Editing a nanobody against MazF

The target is the mRNA interferase MazF from Actinomycetes.

Target sequence: MVNPRFGEVWNAPSGSVLPGGMLCLIVSSDDFNRIRRQYVIVEVVADQLSGDAIICDLGPIGVALTGAPFTVGSSWFAEAESPLAVLDKPIARRAADQIRAILGP

Starting nanobody, numbered sequentially along the chain: EVQLVESGGGLVQPGGSLRLSCAASGGTISGAVIGWFRQAPGKEREFVAAIRTSNDSTAYADSVKGRFTISADNSKNTAYLQMNSLKPEDTAVYYCAKIEYRGRTDWGQGTLVTVSS

Co-folded model of the target and the binder:
Amino acid sequence: MVNPRFGEVWNAPSGSVLPGGMLCLIVSSDDFNRIRRQYVIVEVVADQLSGDAIICDLGPIGVALTGAPFTVGSSWFAEAESPLAVLDKPIARRAADQIRAILGP
Amino acid sequence: EVQLVESGGGLVQPGGSLRLSCAASGGTISGAVIGWFRQAPGKEREFVAAIRTSNDSTAYADSVKGRFTISADNSKNTAYLQMNSLKPEDTAVYYCAKIEYRGRTDWGQGTLVTVSS
Repeated sequence: MVNPRFGEVWNAPSGSVLPGGMLCLIVSSDDFNRIRRQYVIVEVVADQLSGDAIICDLGPIGVALTGAPFTVGSSWFAEAESPLAVLDKPIARRAADQIRAILGP
Repeated sequence: EVQLVESGGGLVQPGGSLRLSCAASGGTISGAVIGWFRQAPGKEREFVAAIRTSNDSTAYADSVKGRFTISADNSKNTAYLQMNSLKPEDTAVYYCAKIEYRGRTDWGQGTLVTVSS
């Protein structure tokens, strides 16, 4: 029974069409996650090759694709055991701020 | 498919030091992100440290910051975890893994570190 939290990076095997899942960053708040049993996530990739994309640099882990957030249910993490990284709060906040900035007024 | 083998664990007194090794075969760690993790008896596996081997960027869990140092030697296809100022709560089986962005994380058998008087 896992409980992904804001700022955590997870391999989510059950949530991907590819074998072994995808790496994702939790950007929704702990309260939202608990109340909804849902998570707003962004994919984490090794490097960003384009200068146009909305991304957040996560340091050694890679870059978060903050231009493409989406919502998943708890089944996304059914086979996951633990986070693969826990971001420093300022980095996690920057990722969330970028997502907020793409929303309309 | 990279296979990673941990070594360097053992029994050490509180305040002591150990260096763990994570040797890779069947693929390279160059350009990869290598993480160290640990699992104490009855607890969940937890993140310890990570390094991006291309630029030596690092991250650490708060519980080990200032005491542990992760490093990599791409020419030896090996990552390391230098553990200083060890405490009894650092007692765990330590694992290394290559971070997979699309794929399963392959866990090895780990290396046991026991910090005890």

All structures and binding effects here are inferred by computation, not observed.

1. What does A59L, in the nanobody's CDR2, do to the starting design? Predicted affinity rises. Both alanine and leucine rest against target P60, and the larger side chain probably covers that nonpolar ring better. The gain comes although binder R52 loses its salt bridge to target D47. This design becomes the running best.

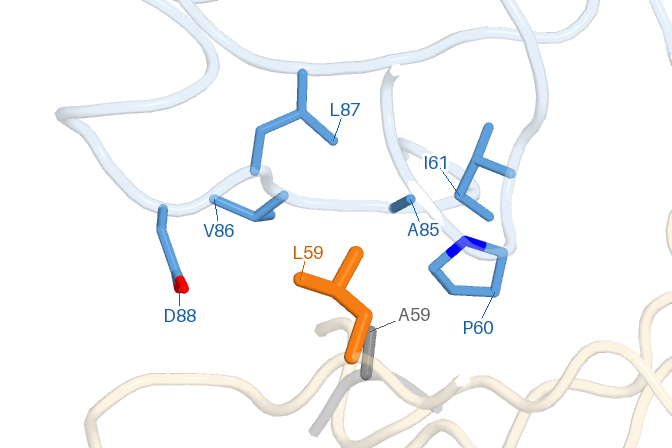
A59L near target P60, I61 and L87, with the old side chain gray, the new one orange and target residues blue. These views use one predicted model apiece and draw its polar contacts as dashes; a bond that most other predictions lack is treated as absent in the text.

2. How does V33F+E100V, in CDR1 and CDR3, fare? Predicted affinity falls sharply. F33 presses against target P60 and I61, which valine only brushed, while position 100 stays marginal to target N11 and L23. These contacts do not explain the loss. The pair is dropped.

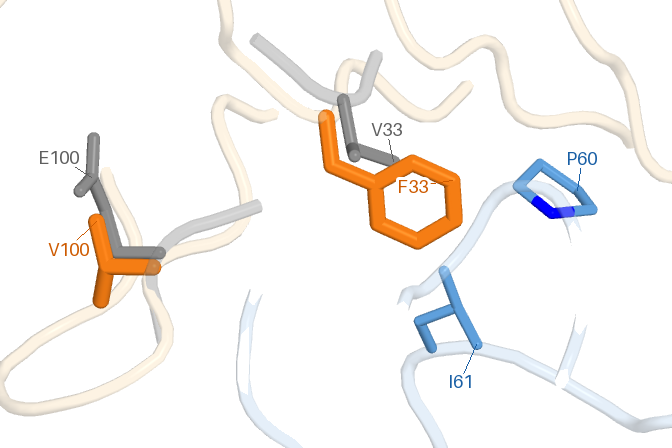
V33F+E100V with target P60 and I61.

3. What follows from S57N+L59R+R102H, across CDR2 and CDR3? The variant is predicted to bind far worse and is discarded. No reliable pose emerges. Previously, S57 and L59 lay against target P60, and R102 touched target L18 and paired with target E43. Losing that charge pair or the leucine's nonpolar surface could be responsible.

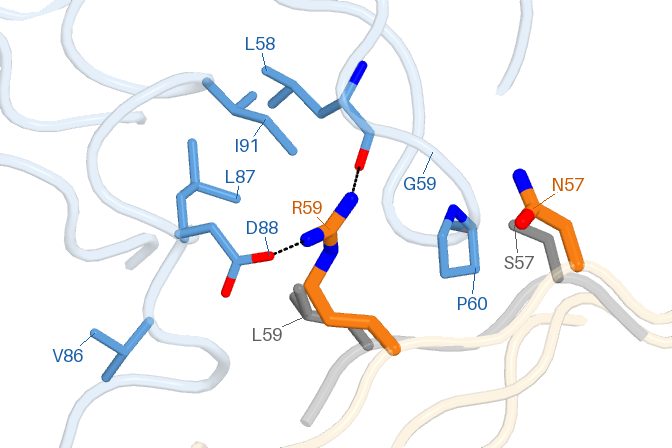
L59R and S57N near target G59, P60 and L87.

4. What happens with Y101D alone, in CDR3? Predicted affinity decreases steeply, and the edit is not kept. The tyrosine lay against target L23, V44, V45, A46 and I61, hydrogen bonding to the I61 backbone and, through its own backbone, to that of L23. With aspartate, the complex cannot be modelled confidently. A short, charged side chain probably suits this hydrophobic patch poorly.

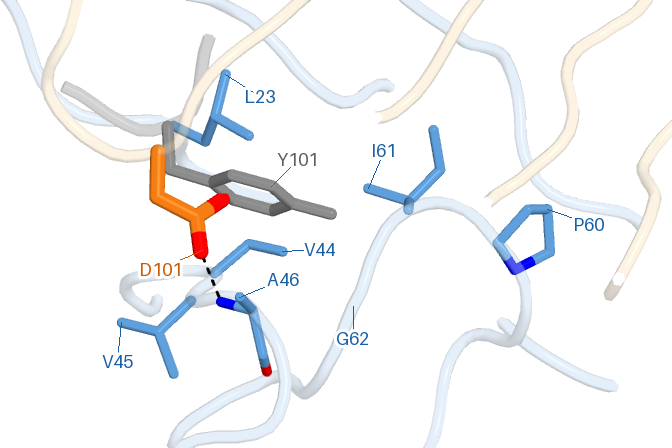
Y101D among target L23, V44, V45, A46 and I61.

5. How does the CDR2 pair R52K+S57R compare with the running best? It is predicted to bind better and is carried forward. K52 still touches target P60 but lacks arginine's hydrogen bonds to the A46 and P60 backbones. R57 extends serine's P60 contact to target G59 and forms a salt bridge with target D57. Binder L59 also gains target L87, and binder R104 pairs with target E79. The new charge pairs plausibly help, though neither edit is tested alone.

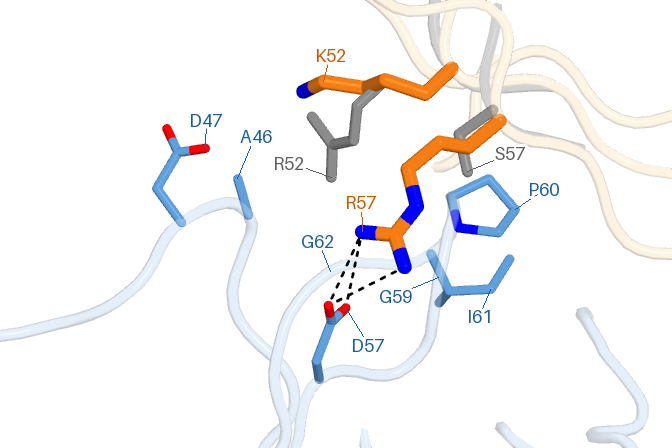
R52K+S57R near target A46, D57, G59 and P60.

6. What comes of Y101G+R102I+G103F in CDR3? These edits are predicted to diminish binding greatly and are set aside. The pose becomes uncertain. Y101's ring and R102's charge, which met target E43, are both removed. Phenylalanine also replaces a glycine whose backbone bonded to target N11 and G20, so several causes are possible.

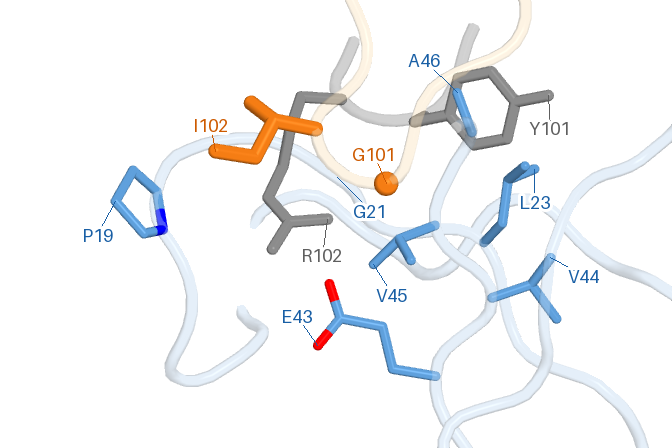
Y101G and R102I near target L23, E43 and V45.

7. And A50G+R57Y+Y101R, spanning CDR2 and CDR3? Predicted affinity falls a long way, so the running best stands. There is no trustworthy pose. A50 only grazed target P60 and I61, but R57 supplied the bridge to target D57 and Y101 covered the hydrophobic patch. Losing either of those seems the likelier cause.

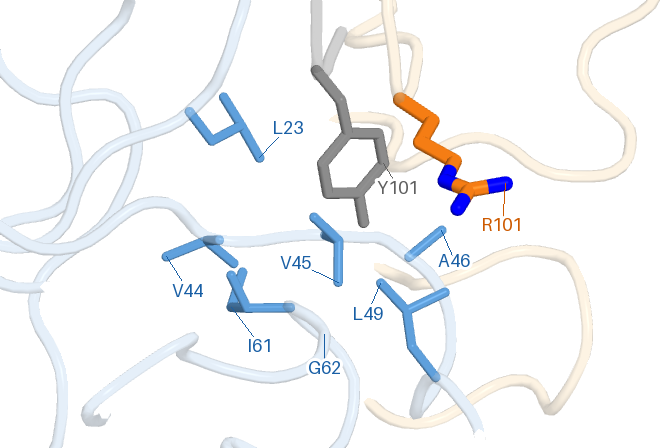
Y101R near target L23, V44, V45 and I61.

8. Where does R57T+E100L+R102Q, in the same two loops, lead? Predicted affinity decreases markedly, and the set is dropped. T57 keeps only target P60, Q102 merely skims target G20 and G21, and position 100 remains peripheral. Salt bridges to target D57 and E43 vanish, as does binder R104's to E79. This suggests that these acidic sites favor positive partners.

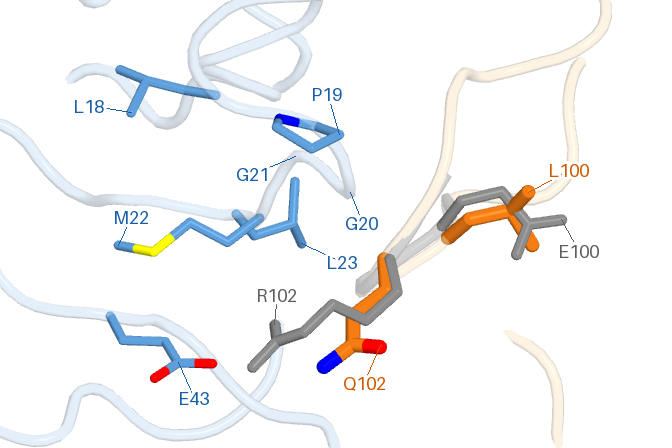
R102Q and E100L near target L18, G20, L23 and E43.

9. What is the effect of V33T+K52R+G103R, one edit in each CDR? Predicted affinity increases, making this the running best. Threonine keeps valine's contact with target P60, and its hydroxyl allows a hydrogen bond to that residue's backbone. The restored R52 bonds to the target A46 and P60 backbones and pairs with D47. R103 makes the same backbone bonds to target N11 and G20 as glycine did. The added polar contacts may explain the gain, but credit cannot be divided.

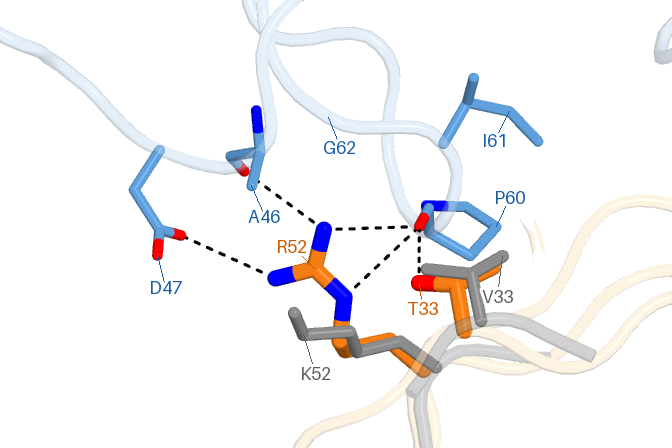
K52R and V33T near target A46, D47 and P60.

10. What about A50F+L59M+Y101T, in CDR2 and CDR3? The design is predicted to bind much worse and is not retained. F50 reaches target P60, I61, L84 and A85, but M59 keeps only P60, losing I61 and L87. T101 holds target L23, V45 and A46 without tyrosine's hydrogen bonds or its V44 and I61 contacts. Binder R52 also loses its bonds to the target backbone. The extra bulk at 50 apparently cannot compensate, and may itself disturb the fit.

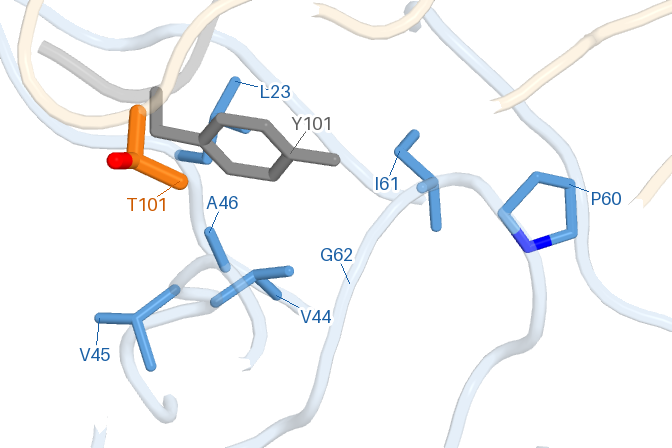
Y101T near target L23, V45, A46 and I61.

11. How does T33E+L59R+R104M, touching all three CDRs, turn out? Predicted affinity falls heavily, and the edits are discarded. The model finds no dependable pose. R104 had little contact with the target, whereas T33 and L59 both lay against target P60. Placing charges at these two nonpolar contacts is a plausible cause.

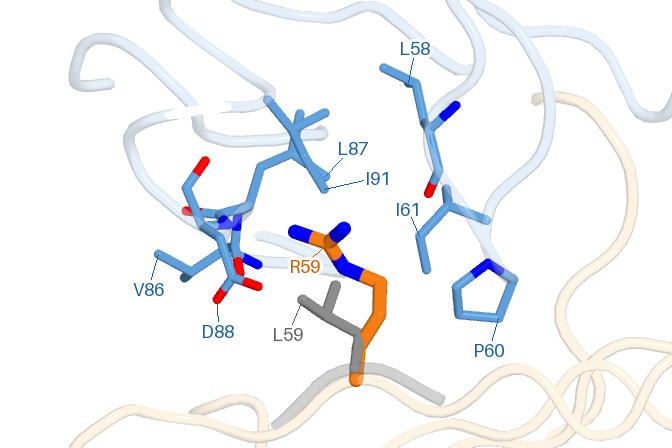
L59R, with the variant laid onto the earlier design's pose, near target P60, I61 and L87.

12. What does R103I do by itself in CDR3? Predicted affinity is essentially unchanged, and R103 stays. Isoleucine preserves both hydrogen bonds, to target N11 and G20. They use the binder's backbone, which probably explains why such different side chains serve equally well.

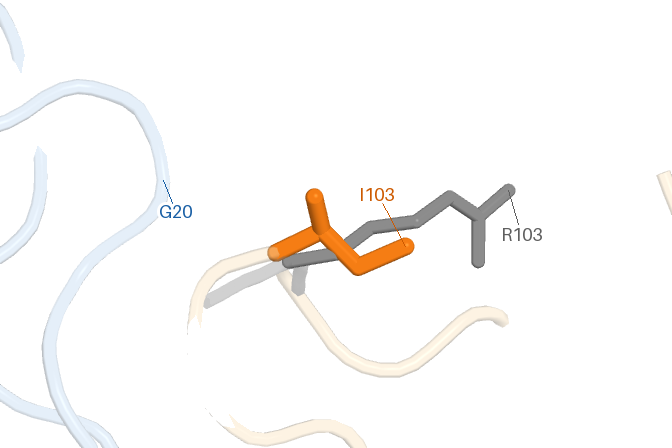
R103I beside target G20.

13. What results from R52K+L59A in CDR2? The pair is predicted to diminish binding substantially and is dropped. K52 retains the links to target A46 and D47 but loses the P60 backbone bond. A59 touches target P60 without reaching I61 or L87, and binder F47 loses target V86. The result agrees with the preference for leucine in round 1, although lysine may contribute.

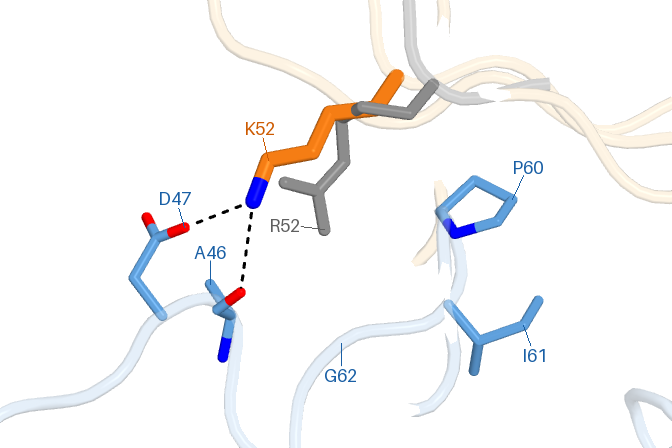
R52K near target A46, D47 and P60.

14. How does T33V+Y101Q, in CDR1 and CDR3, perform? Predicted affinity decreases greatly, leaving the running best in place. V33 touches target I61 but loses the P60 contact and hydrogen bond. Q101 keeps target L23, V45 and A46, giving up V44, I61 and both hydrogen bonds. Valine served at 33 in earlier running bests, so suspicion falls mainly on the missing tyrosine.

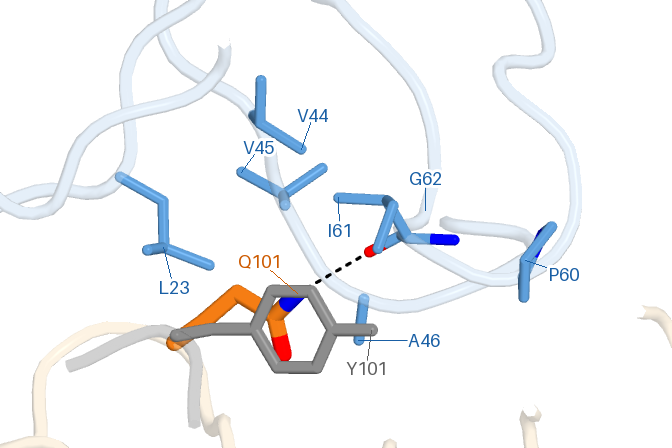
Y101Q near target L23, V44, V45 and I61.

15. What does the CDR3 edit R104H change? Predicted affinity holds about level, and the edit is not adopted. Arginine only brushed target N11, S14 and G20. Histidine hydrogen bonds to N11 and sits against the other two, yet these additional contacts bring no clear predicted benefit.

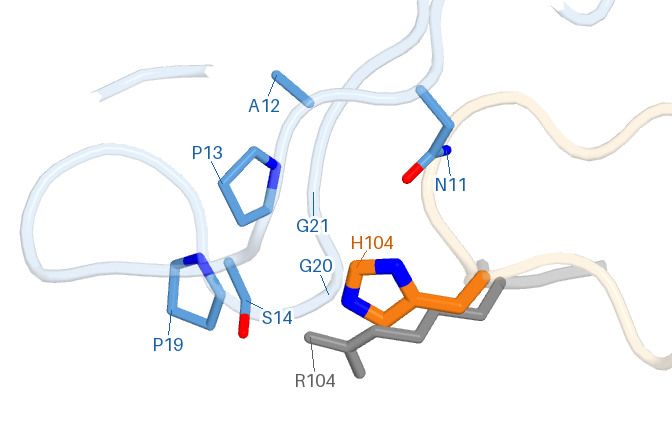
R104H near target N11, S14 and G20.

16. What is the outcome of I99V+Y101N in CDR3? The variant is predicted to bind far worse and is not kept. Position 99 only grazes target L23 and L84 before and after. N101 leaves the hydrophobic patch and makes just a faint contact with target N11, while binder R102 loses target M22. Loss of the aromatic side chain is again the likely cause.

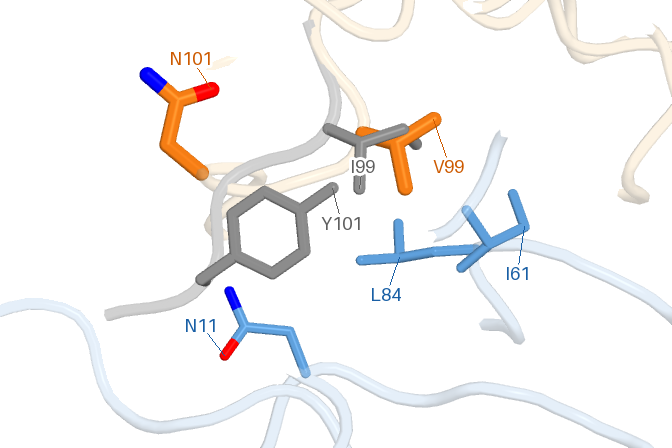
Y101N+I99V, with the old binder laid onto the new pose, near target N11, I61 and L84.

The best design overall comes from round 9 and differs from the start by V33T+S57R+A59L+G103R. It has a confidently modelled interface and is predicted to bind far better than the starting nanobody.

Final sequence: EVQLVESGGGLVQPGGSLRLSCAASGGTISGATIGWFRQAPGKEREFVAAIRTSNDRTLYADSVKGRFTISADNSKNTAYLQMNSLKPEDTAVYYCAKIEYRRRTDWGQGTLVTVSS

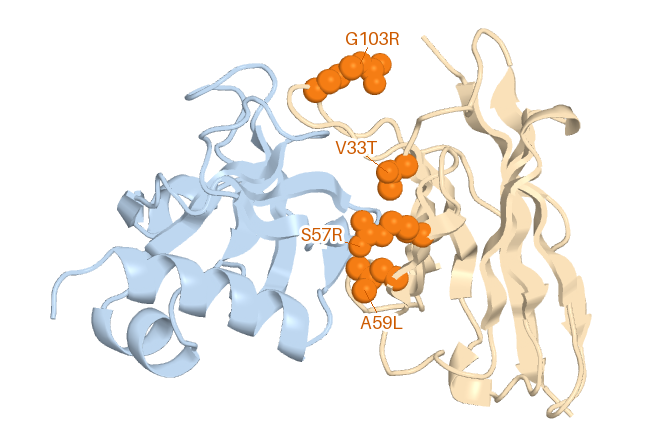
The final complex, with the target pale blue, the binder pale orange and side chains that differ from the start as orange spheres.

The predictions favor tyrosine at binder position 101, against the hydrophobic patch of target L23, V44, V45, A46 and I61. Every variant replacing it fares much worse, though only aspartate is tested alone and no other aromatic is tried. Around target P60, they favor nonpolar leucine at 59 and, with less direct evidence, small, hydrogen-bonding threonine at 33. Arginines at binder 52, 57 and 102 complement target D47, D57 and E43. The unedited framework residues F37, F47 and W107 supply aromatic contacts with target L84. Binder positions 103 and 104 tolerate some variation. The predictions argue against small or charged replacements at 101 and against removing the salt bridges. More tentatively, since these edits came in groups, they disfavor charge at 33 or 59 and phenylalanine at 33 or 50.